Target, branched-chain-amino-acid aminotransferase-like protein 2: MPALDPALYRDGVRLHLCGTRLAGQPQLAGIKHLNRLEQVLARAEWNDPAIAEGLLCDMHGNAVSATAANLFAVIDGVPVTPALERCGVAGVLRAELLEAFPRVAVRDLPLAECLAASELFLSSGVRGILPVQAVGDRVFVPGPVTRAMQAHWRGLGFPTEQA

Starting binder, a 119-residue nanobody: QVKLQESGGGLVQPGESLTLSCAVSVRLLNLIDMGWYRQAPGKQREMVASIEGNGYLMYLDSVKGRFTVSRDNTKNTVKLQMNSLKPEDTAIYYCNAVATRGGELLVYWGQGTQVTVSS

Predicted structure:
Amino acid sequence: MPALDPALYRDGVRLHLCGTRLAGQPQLAGIKHLNRLEQVLARAEWNDPAIAEGLLCDMHGNAVSATAANLFAVIDGVPVTPALERCGVAGVLRAELLEAFPRVAVRDLPLAECLAASELFLSSGVRGILPVQAVGDRVFVPGPVTRAMQAHWRGLGFPTEQA
Amino acid sequence: QVKLQESGGGLVQPGESLTLSCAVSVRLLNLIDMGWYRQAPGKQREMVASIEGNGYLMYLDSVKGRFTVSRDNTKNTVKLQMNSLKPEDTAIYYCNAVATRGGELLVYWGQGTQVTVSS
């Protein structure tokens, strides 16, 4: 796994807003499985090396995740992560954040609400917590909730994040 | 009731220094992060510098090497030393703290202090 530019943990990554949609399969949702077609199609949507991941939505227009990470949005001061009962893969870092911060809301997150959030960040056990600076042309800035989540993960002894 | 009070802002010439201070009305238990954000007219608020409860530091790239954040737990304060100030540093500077209580994130903001660097 190539190391990310340390500045991305400070400034955030850029996302492509994918046209590929995640199809719902309740019996597979939330678990890791080998069905990679949607991820392959989504990844084919961009070539620009400055774009770190794609933002994926379900068939109902709800944001679900990035291509290789879980998604969190800060809305009216409250962290929200998409519900994964119908599609998506629940990562171990997402589970840790939900356990440590039970006031994080787990619900459907319409794309328009996601794009209006004050902060967006991604979580994965491999890369830790990355702020999002852009989804397409929509700009975001890292904020105090994202910083606190990064600090929490670092405090558990996972120094994969850099300043 | 937790309150954050900034001080030390003002009008200075390019190249001069300022020290911002943020007094916290009570000790924050379970502190996750404290720091400084700034907002210039017509711009989005941005993180300038932060210090985690364990001492880990993060800086905005454009201020690295010029600004230093520090915390004095005995005086319940956080400071931002700003050296070699430039007109681009003109903004309202806000103190911020994030703590937990019972698994809830508690985010605190100060009222802001103006820093103006003129030509």

The site centred on a target helix whose Pro144, Ala148 and Ala151 formed a nonpolar strip next to Phe101. Around it lay the target's Arg10, Arg103, Arg147 and Arg154. The starting nanobody met this surface with all three CDR loops and several framework residues. Residues are numbered sequentially along each chain, not by an antibody scheme.

All structures and outcomes here were computed, and none was tested experimentally. Each step was compared with its parent, the best design up to that point, and changes were discarded unless noted as kept.

## Step 1: N54T/T100Y

N54T/T100Y was predicted to be advantageous. In CDR3, Thr100 had only grazed the target's Phe101, whereas Tyr100 rested against that ring and hydrogen-bonded to the backbone of target Ala100. The binder's Leu105 also gained contact with target Ala148. Position 54 in CDR2 made no consistent contact with either side chain. Tyrosine's reach and polar tip offered the likelier explanation, although neither change was tested alone. Both were kept.

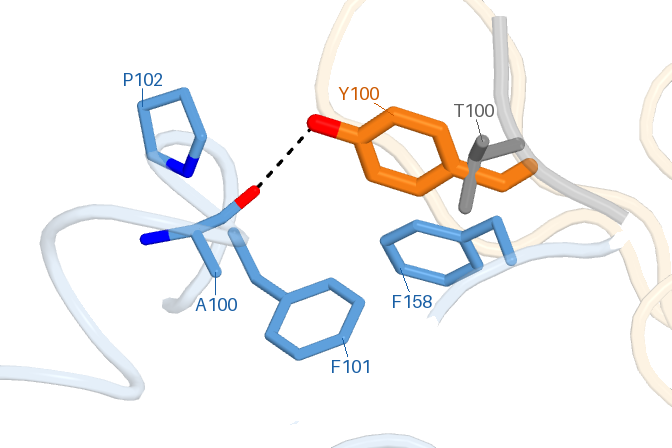
T100Y near Ala100 and Phe101, with the old side chain in gray, the new one in orange and target residues in blue. The close-ups each come from a single predicted structure, whose polar contacts are dashed; the text counts only contacts that most of the models share.

## Step 2: D33S/L105M

D33S/L105M scored far below the parent. Asp33 in CDR1 had formed a salt bridge with target Arg147, and the shorter Ser33 made no lasting contact. In CDR3, Met105 preserved leucine's contacts with the target's Phe101, Ala148 and Met149 and added Val145. The vacancy at 33 or the greater flexibility of methionine could have been responsible.

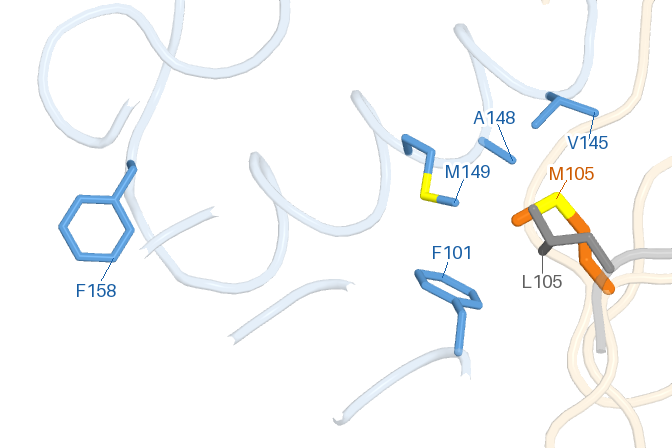
L105M among the target's Phe101, Val145, Ala148 and Met149.

## Step 3: L31W/G103D

L31W/G103D produced a large predicted loss. Gly103 in CDR3 had lightly brushed target residues 101–103, while Asp103 lay against Pro102 and formed a salt bridge with Arg103. However, the binder's Leu105 lost contact with target Ala148. Neither leucine nor tryptophan at CDR1 position 31 engaged the target. Replacing glycine may have strained CDR3, but an effect of the bulky tryptophan could not be excluded.

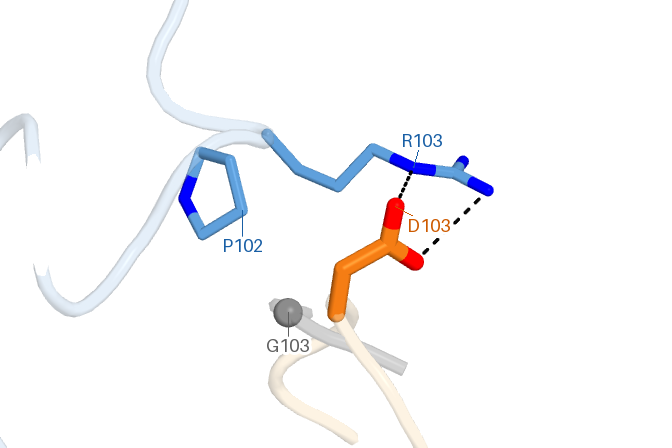
G103D beside the target's Pro102 and Arg103.

## Step 4: Y56H/V107P

Y56H/V107P was predicted to be severely damaging, and the variant could not be placed reliably on the target. In the parent, Tyr56 of CDR2 lay along target Arg154, and Val107 of CDR3 touched target Pro144. Histidine offers a smaller ring, while proline restricts the backbone and removes an amide hydrogen. Either could have disturbed the fit.

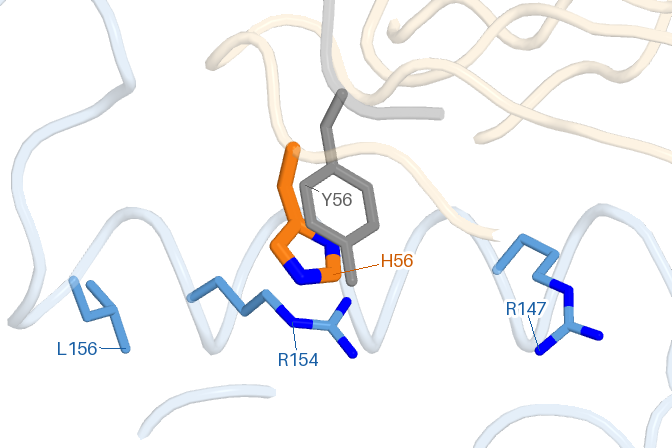
Y56H with the target's Arg147, Arg154 and Leu156.

## Step 5: S50E/M58D

S50E/M58D ranked far below the parent and left the binding position uncertain. In CDR2, Ser50 had hydrogen-bonded to target Arg147, and Met58 had leaned on both Arg10 and Arg147. Acids might seem natural partners for these arginines, but arginine also has a hydrocarbon stem that methionine can cover. Losing that cover, or partly burying two nearby negative charges, may have outweighed any attraction.

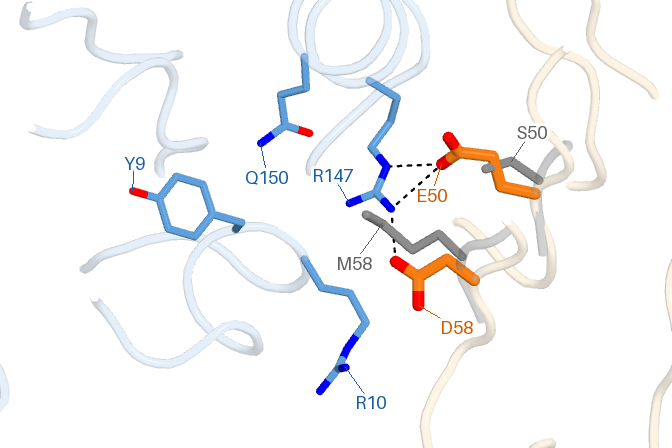
S50E/M58D near the target's Tyr9, Arg10, Arg147 and Gln150.

## Step 6: I32Y/G53S

I32Y/G53S was predicted to bind much worse, and no dependable complex emerged. Ile32 in CDR1 had sat against target Ala148, whereas Gly53 in CDR2 had no regular partner. Both changes added bulk, and this variant alone could not show which mattered.

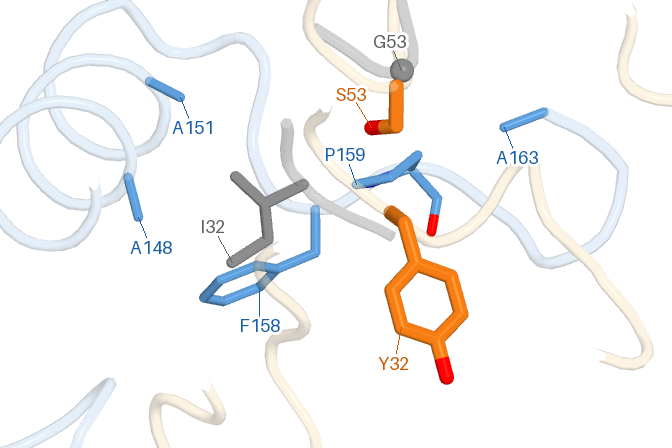
I32Y/G53S, overlaid on the parent's pose, near the target's Ala148, Ala151 and Phe158.

## Step 7: I32Y

I32Y on its own also scored far below the parent, again without a well-defined placement. The tyrosine was therefore sufficient for a loss like the preceding one, leaving the effect of G53S unknown. Its long, rigid side chain probably did not fit where isoleucine had met target Ala148.

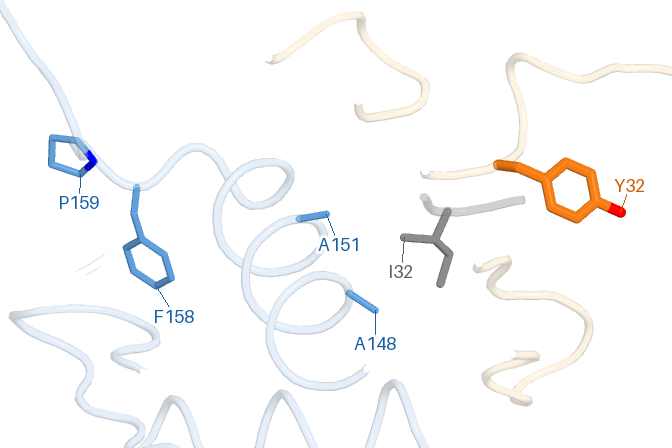
I32Y with the target's Ala148, Ala151, Phe158 and Pro159.

## Step 8: T54V/Y100M

T54V/Y100M was predicted to diminish binding sharply. Met100 still touched target Phe101 but could not reproduce tyrosine's hydrogen bond to the Ala100 backbone. Framework Gln44 also lost contact with target Val141, and position 54 remained unengaged. Together with step 1, this suggested that tyrosine's ring and hydroxyl were valuable at 100, though position 54 had changed on both occasions.

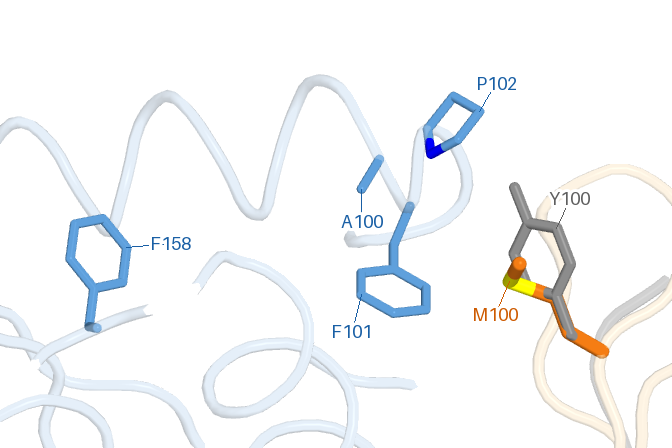
Y100M beside the target's Ala100, Phe101 and Pro102.

## Step 9: D33V

D33V was predicted to boost binding. The CDR1 residue gave up its salt bridge with target Arg147 and instead nestled against Arg147 and Ala148. A like-charge approach between binder Lys64 and target Arg10 also disappeared. This position apparently suited a compact nonpolar group better than a charge, which is costly to strip of water. Serine in step 2 had supplied neither the salt bridge nor the packing. D33V was kept in the new parent.

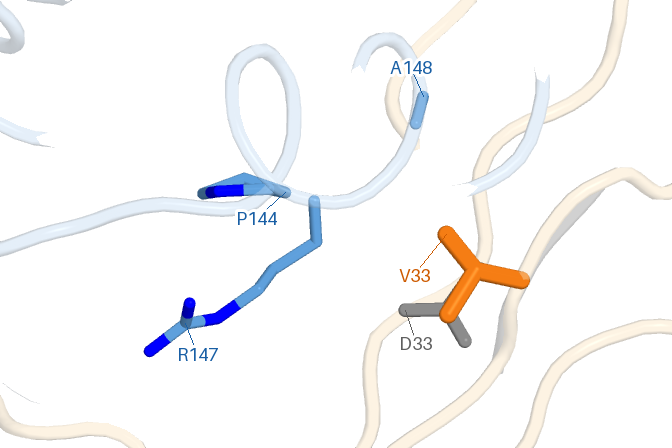
D33V next to the target's Pro144, Arg147 and Ala148.

## Step 10: Y56F/N96K

Y56F/N96K gave a large predicted loss, with no trustworthy binding arrangement. In this parent, Tyr56 lay against target Arg154 and hydrogen-bonded to Glu161, a bond that phenylalanine cannot make. Asn96, at the base of CDR3, had touched target Pro144, and lysine introduced length and positive charge beside that nonpolar ring. The two effects could not be separated.

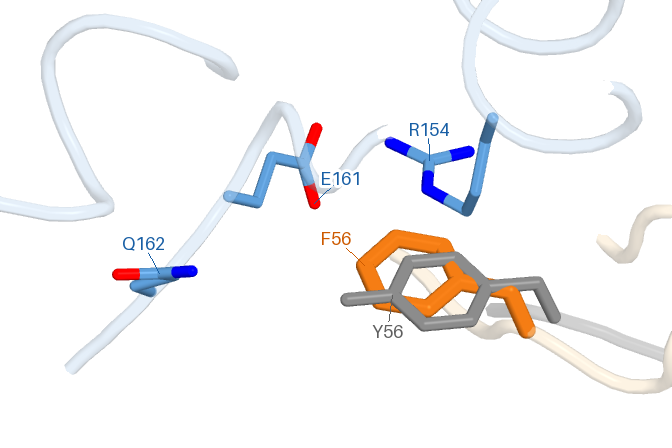
Y56F near the target's Arg154, Glu161 and Gln162.

## Step 11: Y59H

Y59H was predicted to be tolerated, scoring about level with the parent. Both side chains at this CDR2 position only skimmed target Arg10, consistent with a peripheral role. The binder's Glu52 gained packing against target Arg154 without evident benefit, and the parent was retained.

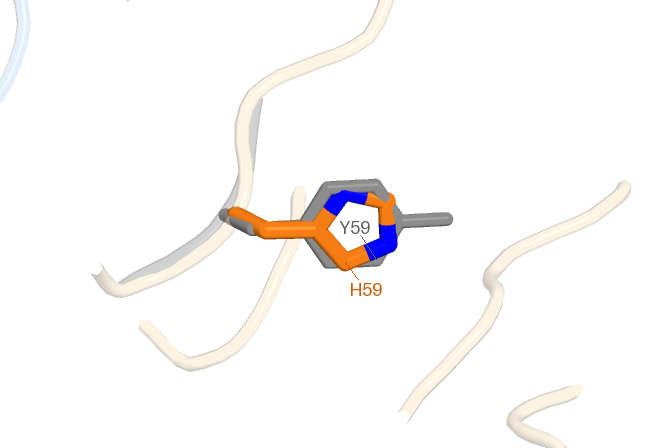
Y59H, with no target residue near enough to be shown.

## Step 12: I32L

I32L left predicted binding essentially unchanged and was not adopted. Leucine maintained the CDR1 contact with target Ala148. Set against the tyrosine result, this suggested that position 32 accepted different branching as long as the side chain stayed aliphatic and similar in size.

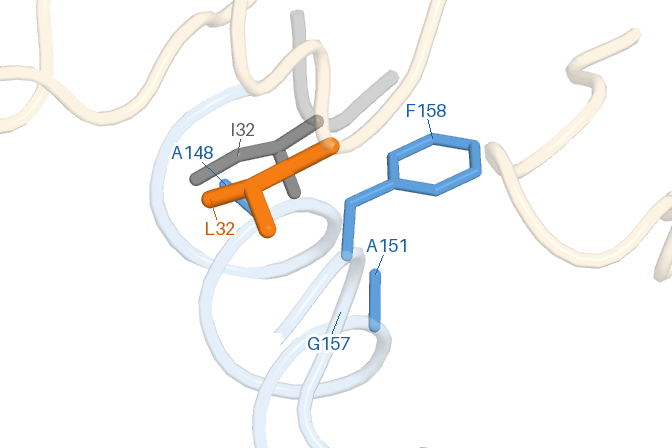
I32L with the target's Ala148, Ala151 and Phe158.

## Step 13: L57P/N96R

L57P/N96R was predicted to be highly damaging, and the model found no convincing placement. Leu57 had made no persistent target contact, but proline could have distorted CDR2. Arginine replaced the small, neutral Asn96 that had touched target Pro144. As in step 10, a long cation at 96 accompanied a large loss, suggesting crowding or repulsion from target Arg147, although a second change was present each time.

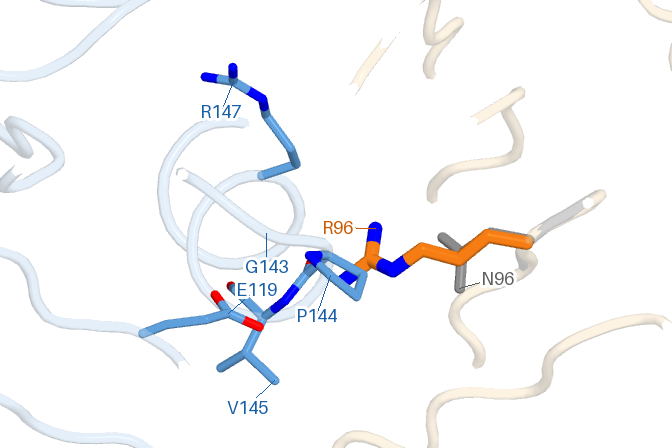
N96R, overlaid on the parent's pose, near the target's Gly143, Pro144 and Arg147.

## Step 14: V107L

V107L scored below the parent. Leu107 retained valine's contact with target Pro144 and reached Val145, but the binder's Leu105 lost contact with target Met149. The larger side chain may have nudged CDR3 out of its closest fit.

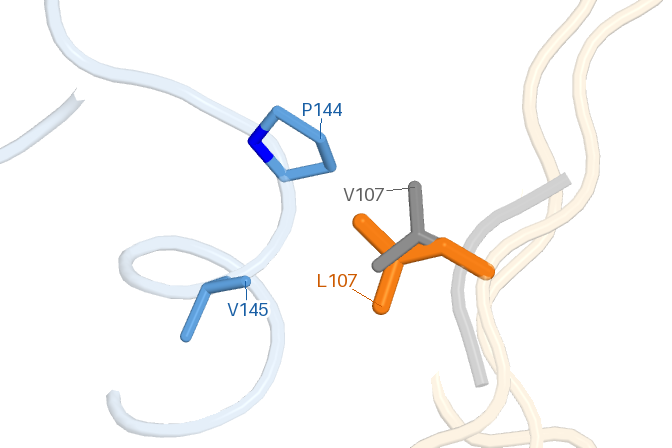
V107L beside the target's Pro144 and Val145.

## Step 15: V98D

V98D was predicted to weaken binding greatly. Val98 in CDR3 had occupied the space by the target's Pro144 and Ala148. The variant adopted a different pose, in which Asp98 formed a salt bridge with target Arg138. The nonpolar centre of the original site probably could not accommodate a buried charge.

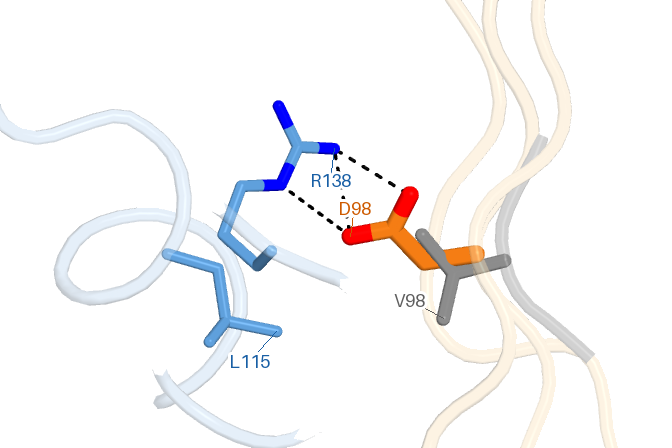
V98D near the target's Leu115 and Arg138, with the parent overlaid on the variant's pose.

## Step 16: Y59M

Y59M brought neither a predicted gain nor a clear loss, so the parent stood. Methionine, like tyrosine, made only glancing contact with target Arg10, and the like-charge approach of binder Lys64 to that arginine returned. CDR2 position 59 again appeared to contribute little.

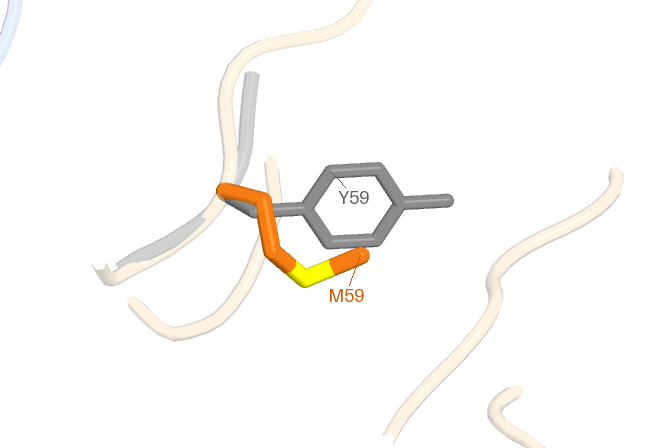
Y59M, with no target residue within drawing range.

## Final design and target preferences

The best design, from step 9, carried D33V/N54T/T100Y. It scored far above the starting nanobody, and its interface was predicted with confidence.

Final sequence: QVKLQESGGGLVQPGESLTLSCAVSVRLLNLIVMGWYRQAPGKQREMVASIEGTGYLMYLDSVKGRFTVSRDNTKNTVKLQMNSLKPEDTAIYYCNAVAYRGGELLVYWGQGTQVTVSS

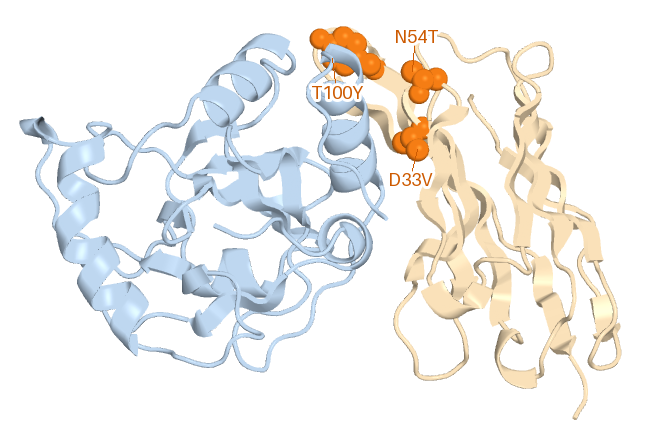
The final complex, with the target in pale blue, the binder in pale orange and side chains differing from the start as orange spheres.

The predictions favored compact nonpolar side chains against the target's Pro144 and Ala148: isoleucine or leucine at binder position 32, and valine at 33, 98 and 107. Leu105 and framework Tyr37 and Trp109 completed this core. With less certainty, because the evidence came from paired changes, they favored a small neutral residue at 96, methionine at 58, and tyrosines at 56 and 100, which combined packing with hydrogen bonds to target Glu161 and the Ala100 backbone. Around the core, binder Glu52, Asp61 and Glu104 paired with target Arg154, Arg10 and Arg103, respectively, though these acids were never varied. Position 59 was permissive.

The predictions argued against extra bulk at 32 or 107 and charge at 98, and more tentatively against long cations at 96 and prolines at 57 or 107. Despite the target's many arginines, every variant that added an acid scored far below its parent. Close nonpolar fit along the helix was favored over additional salt bridges.